# Fitting a minibinder to a death-on-curing toxin

A protein surface that mixes hydrocarbon with charge poses a chemical problem: a binder must displace water from the nonpolar parts without stranding the charged groups beside them. Here the surface belongs to a death-on-curing family toxin from a type II toxin-antitoxin system of Brevibacterium, and the partner is a 92-residue minibinder.

Target sequence: MTIVYLGVEDVIRIHDSEERSGVRDRGILESAVEAPKGGFGGQEYYESLIEKAAALMRGLAQGHPFVDGNKRCAWLSAIVFLQLNDVSIVADQKIAAEFVEITVVKNRGSIAEIAGFLNRHQVLS

Starting binder: MTEKEKRAREVLLFLAEFIAEKKAEKKGVPIDKKLVIINLFGYPNAREALKKDENLRRYVASIFPDEDGFYEIPEYGGDEDIDEVLRKLREQ

Computed backbone of the complex, before any changes:
Amino acid sequence: MTIVYLGVEDVIRIHDSEERSGVRDRGILESAVEAPKGGFGGQEYYESLIEKAAALMRGLAQGHPFVDGNKRCAWLSAIVFLQLNDVSIVADQKIAAEFVEITVVKNRGSIAEIAGFLNRHQVLS
Amino acid sequence: MTEKEKRAREVLLFLAEFIAEKKAEKKGVPIDKKLVIINLFGYPNAREALKKDENLRRYVASIFPDEDGFYEIPEYGGDEDIDEVLRKLREQ
């Protein structure tokens, strides 16, 4: 396997490590988890690991699939996904939290905006 | 250790174990949880960092008391609180 993806149960485990408020909408959760693999006609929408992580983060943060802790889960799930594929992201915790709350959620941030943030904070191995 | 610090440690231990398990399945070899934690703090060459920095080895050992390794845990030499040490490691 070339890319390691998170499943629904993986994201629930990540969420539960921070917050045990439960799943509000499983359909939204399933859609968010599958977003990185999205495509049409045999071609994926998101070809880079960073773009795939951005799709995952956006789906979780904007979709609000959990009762609480969606922003933290979105950040952690994206970071874990990237780390599983040997990409490291390092950002100050306050800067990351503000980015997810304001840019991703409040301002309905695009995949390009989220990917740009992740790229700027990528640590090269 | 405050309740916030204890919770943060629990989250880091979970993430390290989770990532190590998934990578071990992919690579077919065991993955050291301590190296995963260092990578999570922005040390992409975690093995080399552990070799070069005795204080880092001591800090990692204090989080994961010798379940998997042979780290001797000397007295921690810094007077920085654990949240600040974690923050500095992330900013590396």
């Amino acid at each position: 396997m070339t890319i390691v993806y998170l499943g629904v149960e993986d994201v629930i485990r990540i969420h539960d490590s921070e917050e045990r408020s439960g799943v509000r909408d499983r359909g939204i959760l399933e859609s968010a988890v599958e977003a990185p693999k999205g495509g049409f006609g045999g071609q994926e929408y998101y070809e880079s690991l960073i773009e795939k992580a951005a799709a995952l983060m956006r789906g979780l943060a904007q979709g609000h699939p959990f009762v609480d802790g969606n922003k933290r889960c979105a950040w952690l799930s994206a970071i874990v996904f990237l780390q599983l594929n040997d990409v490291s992201i390092v950002a100050d915790q306050k800067i990351a939290a503000e980015f997810v709350e304001i840019t991703v959620v409040k301002n309905r941030g695009s995949i390009a905006e989220i990917a740009g943030f992740l790229n700027r904070h990528q640590v090269l191995s | 250790m405050t309740e916030k610090e204890k919770r943060a440690r629990e989250v880091l231990l979970f993430l390290a174990e989770f990532i190590a398990e998934k990578k071990a399945e992919k690579k077919g070899v065991p993955i050291d949880k301590k190296l995963v934690i260092i990578n999570l703090f922005g040390y992409p060459n975690a093995r080399e960092a552990l070799k070069k920095d005795e204080n880092l080895r001591r800090y990692v050992a204090s989080i994961f008391p010798d379940e998997d390794g042979f780290y001797e845990i000397p007295e921690y030499g810094g007077d920085e609180d654990i949240d600040e040490v974690l923050r500095k490691l992330r900013e590396q």

All structures and binding effects described here are computed predictions rather than measurements. Each mutant of the binder is built on, and compared with, the best design so far, called the baseline.

## The binder's helical framework

The predicted verdict on F18Y in helix 1 with R90L in helix 5 is reduced binding. Neither this mutant nor the starting design can be placed reliably on the target, so contacts cannot explain the loss.

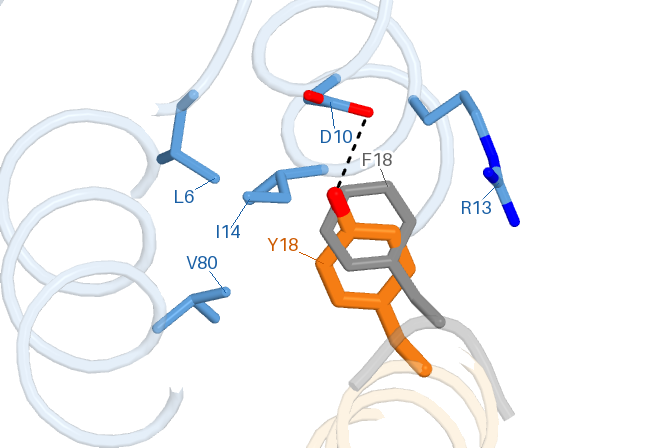
F18Y near target Leu6, Arg13 and Ile14, with the old side chain gray, the new one orange and target residues blue. Here and below, any dashes link polar atoms that lie close in one sampled model; the text counts only contacts that most of the models share.

Introducing R7F, I19E and K26E is expected to lower binding. Helix 1 becomes more negative, but with the docking still uncertain, no particular repulsion can be blamed.

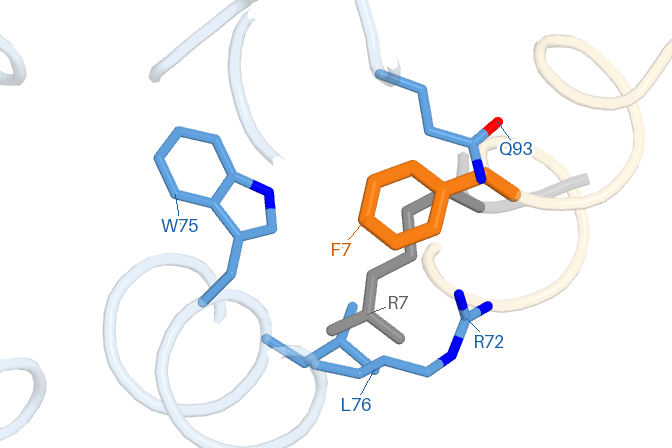
R7F near target Arg72, Trp75 and Leu76, with the old binder laid onto the new pose.

Combining F14L, F41I and R90H produces looser modelled binding than the baseline. Helices 1 and 2 each give up an aromatic ring, although no dependable complex shows whether that matters.

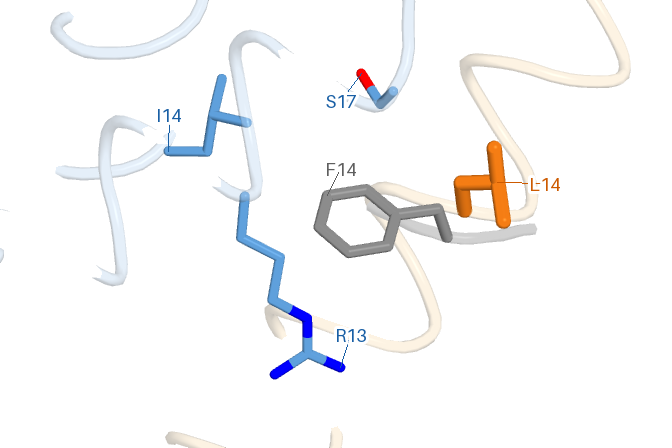
F14L beside target Arg13, Ile14 and Ser17.

For R7Q with N39A, computed affinity declines. Helix 1 loses a charge and helix 2 an amide, and again the binder's placement is unresolved.

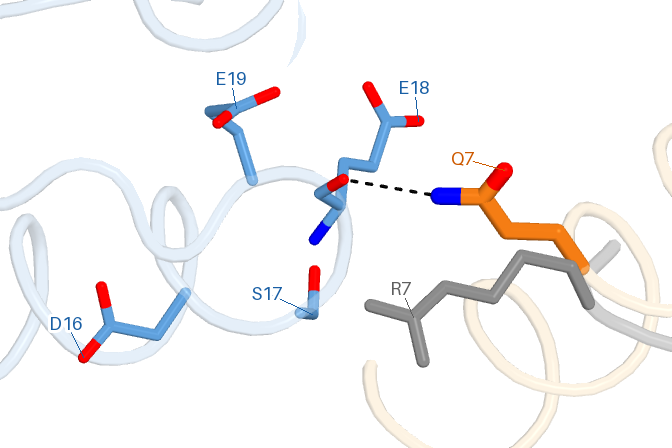
R7Q near target Asp16, Ser17, Glu18 and Glu19.

Provided V11T and N39K are present, the binder's hold is predicted to tighten. A defined complex now appears. Threonine resembles valine in shape but offers a hydroxyl, and binder Thr11 both packs against and hydrogen-bonds to target Glu18. Binder Lys39, in helix 2, only grazes target Gln83 and Ser88. The hydrogen bond plausibly helps, but neither mutation is tested alone. Both enter the baseline.

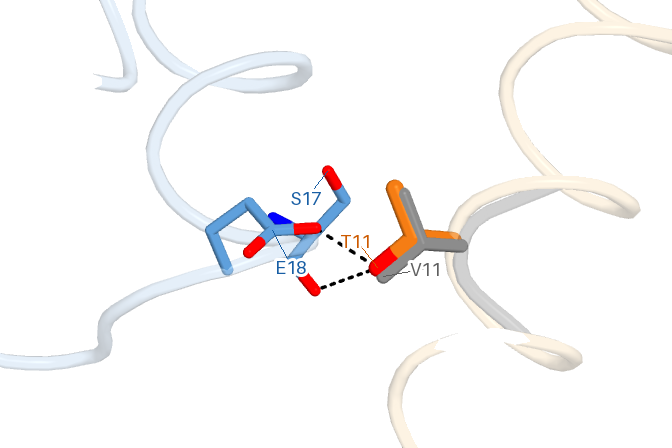
V11T beside target Ser17 and Glu18.

## The far end of helix 1, and helix 2

The computed verdict on I19F, K26R and L40F is greatly reduced binding. In the baseline, binder Ile19 rests on target Val80 and Gln83, while binder Lys26 lies against target Val4 and hydrogen-bonds to the Thr2 backbone. Binder Leu40 skims target Ile79 and Val90. Every replacement is larger, so crowding may explain why the mutant has no clear docking position.

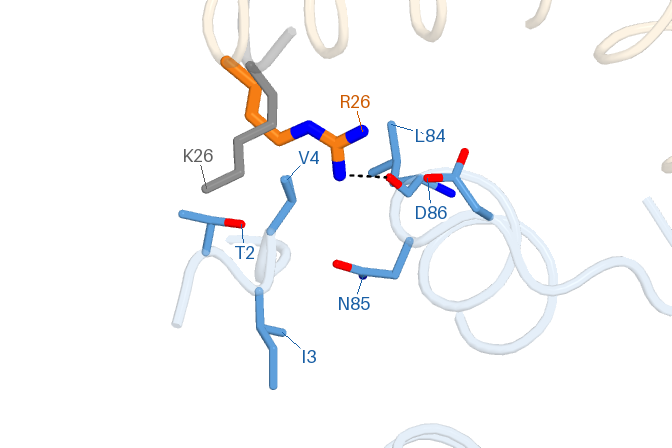
K26R near target Thr2, Val4 and Asp86.

Introducing K26S, I38A and F41M is predicted to raise binding greatly, and all are carried forward. Binder Ser26 gives up the hydrogen bond and hardly reaches target Val4. In helix 2, position 38 makes no lasting contact before or after, and position 41 still only brushes target Val90.

The gains lie elsewhere: binder Lys22 settles against target Leu6 and Asp10, and binder Pro44 against target Val123. Binder Asp79 also no longer sits near the like charge of target Asp86. Smaller side chains may allow better seating, outweighing the loss of binder Thr11's packing and of binder Lys23's hydrogen bond to the target Gln83 backbone.

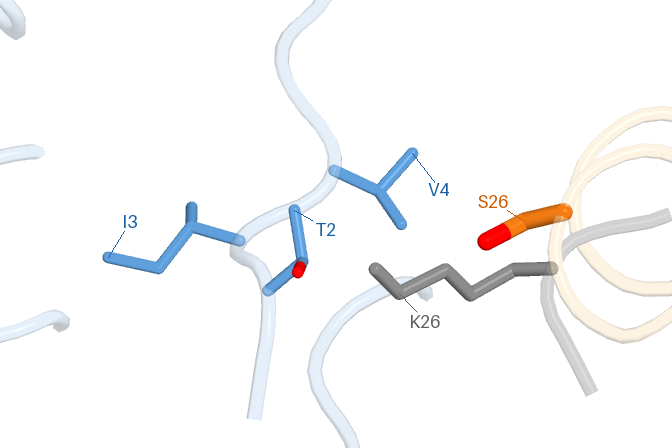
K26S beside target Thr2, Ile3 and Val4.

## The face of helix 1 and the loop after helix 2

I19F with P44Y produces much looser predicted binding. Binder Ile19 fits against target Val80, Gln83 and Leu84 in the baseline, and the loop's Pro44 against target Val123 and Ser125. With aromatic rings at both sites, possibly too bulky for them, the complex becomes ill defined.

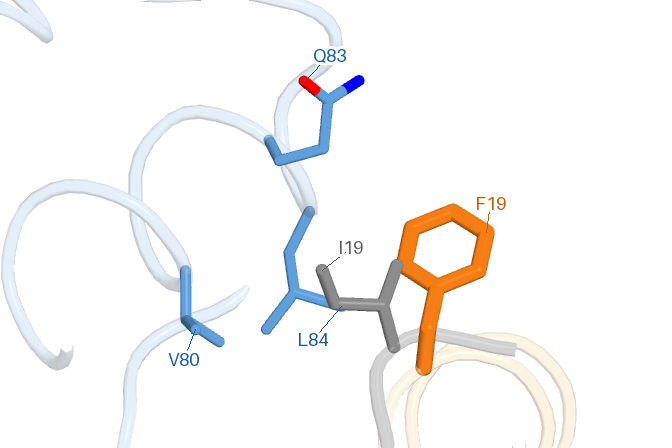
I19F beside target Val80, Gln83 and Leu84.

For F14Y, E21G and S26R, modelled affinity declines steeply. The baseline's Phe14 lies across target Arg13, Ile14 and Ser17, its Glu21 forms a salt bridge with that arginine, and its Ser26 is peripheral. Glycine cannot make the bridge and tends to destabilize helices, which may contribute to this mutant's uncertain placement.

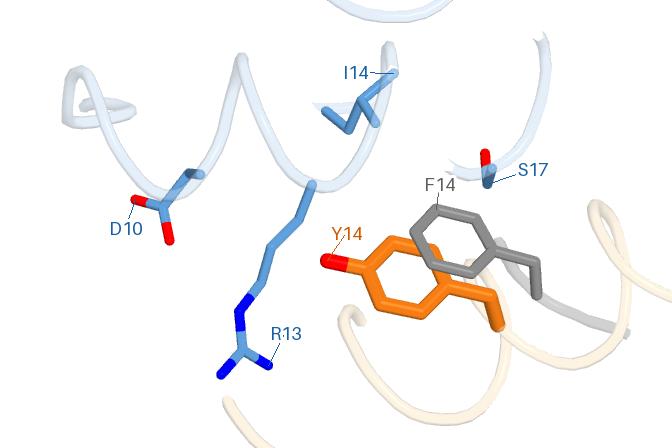
F14Y near target Arg13, Ile14 and Ser17.

With F14K and P44R present, the hold is expected to loosen greatly. Binder Arg44 lies against target Val123 and Leu124 and even hydrogen-bonds to the latter's backbone. However, binder Lys14 keeps only target Ser17 of the ring's former partners, and binder Lys22 leaves target Leu6. The new loop contacts apparently cannot repay the lost packing along helix 1.

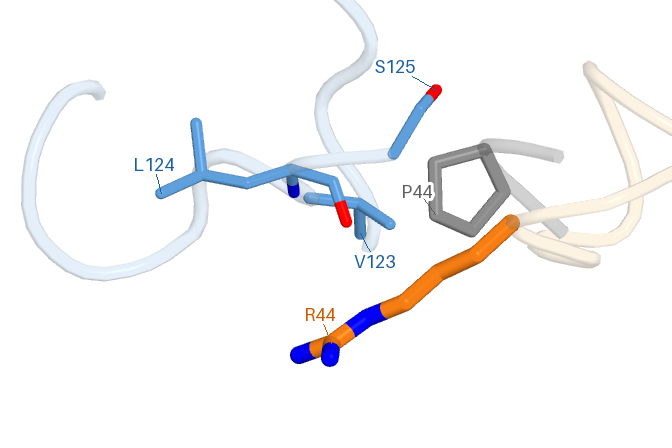
P44R beside target Val123, Leu124 and Ser125.

The predicted verdict on G42Y with P44L is sharply reduced binding. In the baseline loop, Gly42 lightly touches target Val90 and Val123, while Pro44 meets target Val123 and Ser125. The mutant finds no convincing orientation, perhaps because the loop's shape relies on glycine's freedom or proline's rigidity.

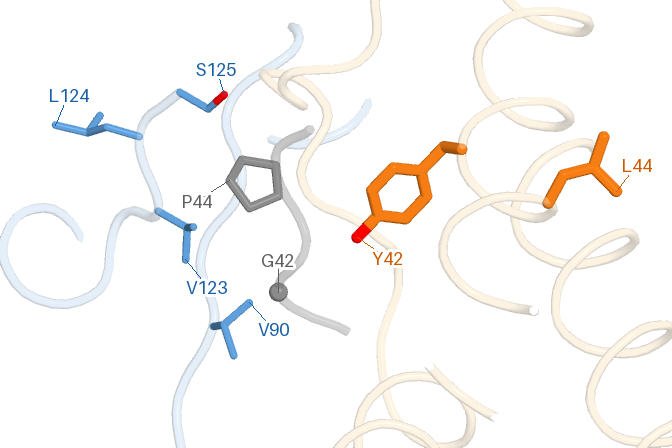
P44L and G42Y, overlaid on the earlier pose, near target Val90, Val123 and Ser125.

Introducing F18W and K23R lowers computed binding substantially. The baseline's Phe18 nestles among target Leu6, Asp10, Arg13, Ile14 and Val80, and its Lys23 lies on target Leu84 while pairing with Asp86. Both mutations conserve chemical class, yet the docking becomes unreliable, suggesting that size and shape matter too.

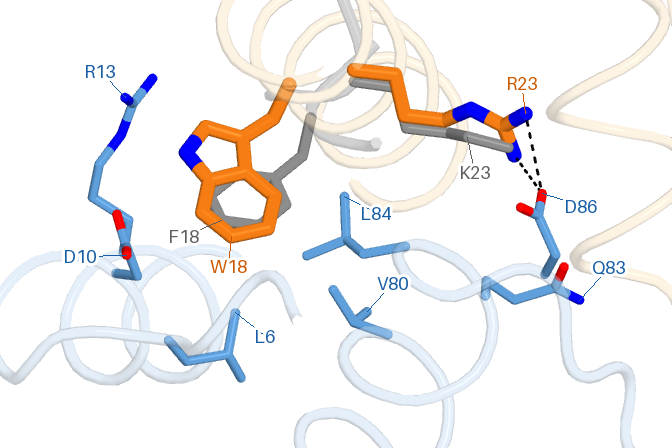
F18W and K23R with target Leu6, Val80, Leu84 and Asp86.

Together, I19L, K22Q and K23I produce far looser modelled binding, without a settled complex. Leucine shifts the branch point of the side chain facing target Val80. The other mutations remove the charges that pair binder Lys22 with target Asp10 and binder Lys23 with target Asp86. Their separate effects cannot be resolved.

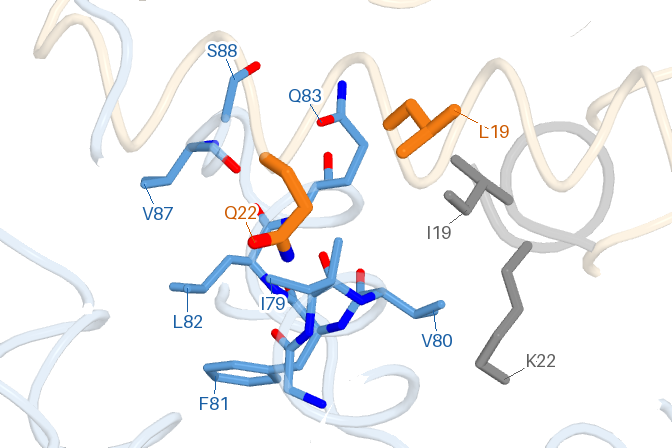
K22Q and I19L, overlaid on the earlier pose, with target Ile79, Val80 and Gln83.

For F14Y, L15M and E21G, predicted affinity falls far below the baseline. Binder Leu15 has only glancing contact with target Leu76 and Val80 beforehand, and the mutant cannot be positioned with confidence. F14Y and E21G again accompany a large loss, which points toward their shared partner, target Arg13, without singling out either mutation.

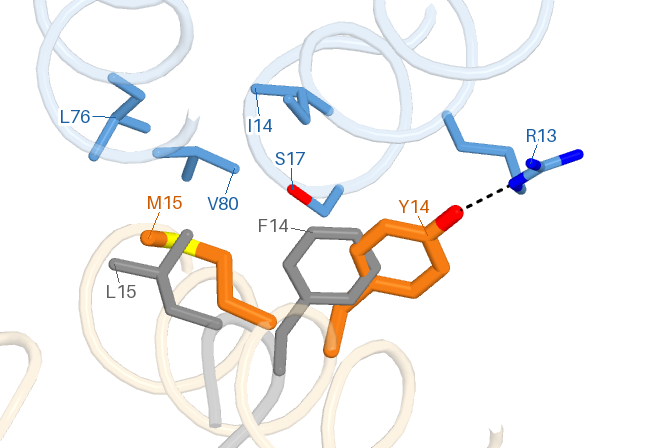
F14Y and L15M with target Arg13, Ile14, Leu76 and Val80.

Once F18L and G42D are present, the modelled hold loosens markedly and the binding geometry becomes uncertain. Leucine offers less surface than phenylalanine to target Leu6, Ile14 and Val80, while aspartate adds charge where the loop approaches nonpolar target Val90 and Val123. Either could be costly.

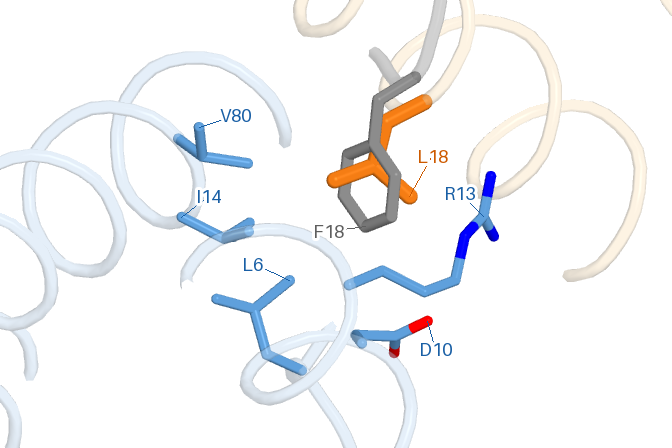
F18L among target Leu6, Ile14 and Val80.

The computed verdict on T11R with F14L is much reduced binding. Binder Arg11 replaces threonine's hydrogen bond with a salt bridge to target Glu18 and also leans on target Leu76. Binder Leu14, however, loses target Arg13 and Ile14 and scarcely reaches Ser17. As with F14K, an added polar interaction seems a poor exchange for the ring's packing.

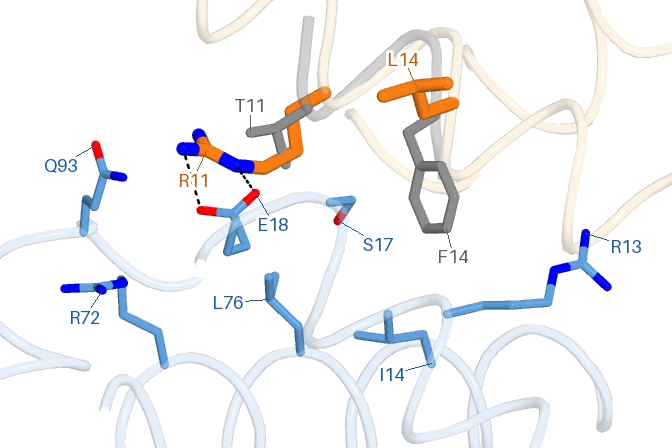
T11R and F14L with target Arg13, Ile14, Glu18 and Leu76.

## The rim near the target's loops

Introducing P44G and N45F is expected to lower binding severely. The binder loses the proline ring that meets target Val123 and Ser125, and a large hydrophobe replaces Asn45, which just reaches that serine. A more flexible loop could account for the poorly defined complex.

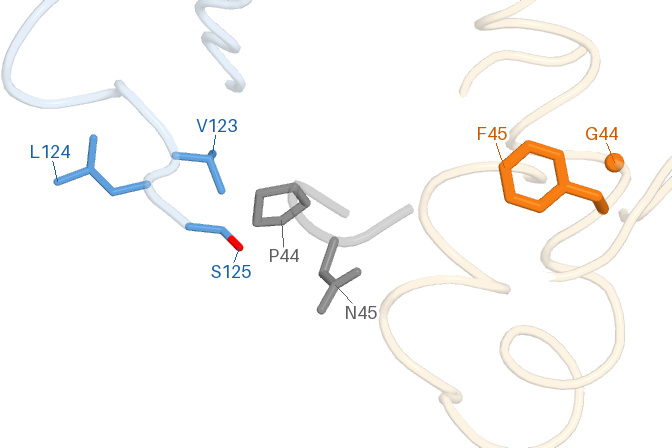
P44G and N45F, overlaid on the earlier pose, near target Val123, Leu124 and Ser125.

The combination of A16R, K39S and I63L produces much looser predicted binding, with no trustworthy placement. Binder Ala16 in helix 1 and Ile63 in helix 4 have no persistent target partners, and binder Lys39 merely skirts target Gln83 and Ser88. These contacts do not explain so large a loss.

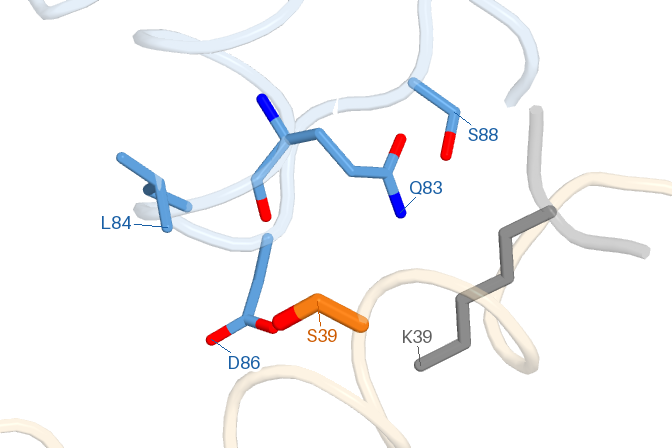
K39S, overlaid on the earlier pose, near target Gln83, Asp86 and Ser88.

For R9K with K23L, both in helix 1, computed affinity improves, and both are kept. Binder position 9 has no stable target contact in either form. Binder Leu23 retains the packing against target Leu84 but gives up the salt bridge to target Asp86, which now pairs with binder Lys39. The pair may succeed by matching leucine with leucine while another lysine satisfies the charge.

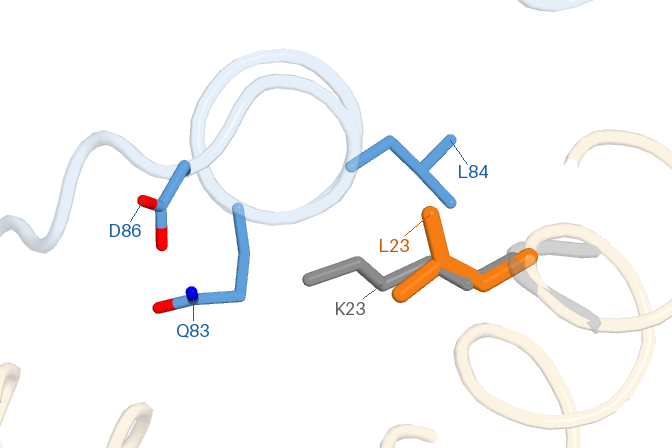
K23L beside target Gln83, Leu84 and Asp86.

## The assembled interface

This last mutant is the best design overall, with a confidently modelled interface and far better predicted binding than the start. It carries R9K, V11T, K23L, K26S, I38A, N39K and F41M.

Final binder: MTEKEKRAKETLLFLAEFIAEKLAESKGVPIDKKLVIAKLMGYPNAREALKKDENLRRYVASIFPDEDGFYEIPEYGGDEDIDEVLRKLREQ

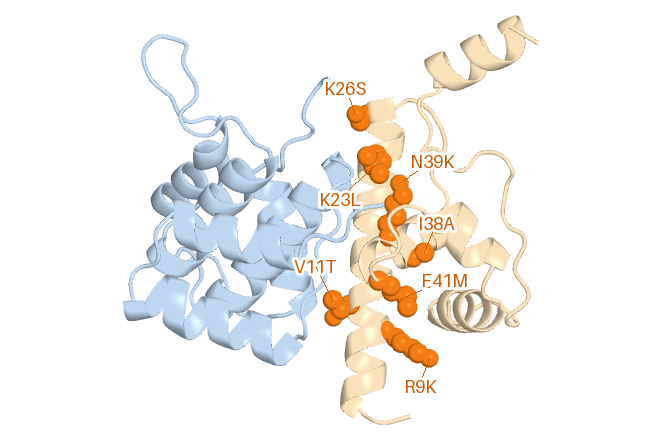
The final complex, with the target pale blue, the binder pale orange and side chains that differ from the start as orange spheres.

The predictions favor a closely fitted nonpolar face on binder helix 1. Phe14 covers target Arg13 and Ile14, Phe18 sits among target Leu6, Ile14 and Val80, and the aliphatic Ile19 and Leu23 meet target Leu84, with Ile19 also reaching target Val80 and Gln83.

Around this face they favor complementary polar groups: binder Arg7 and Thr11 for target Glu18, binder Glu21 for target Arg13, binder Lys22 for target Asp10, and binder Lys39 for target Asp86. The Lys39 backbone also hydrogen-bonds to target Ser88, while binder Leu40 rests on target Gln83 and binder Pro44 on target Val123 and Ser125.

Because the mutations come in groups, individual preferences remain inferences. Within that limit, the predictions disfavor replacing the binder's Phe14, Phe18 or Ile19, even conservatively, putting glycine at position 21, or disturbing Gly42 and Pro44 in the loop. They also argue against gaining a salt bridge or hydrogen bond at the expense of central packing.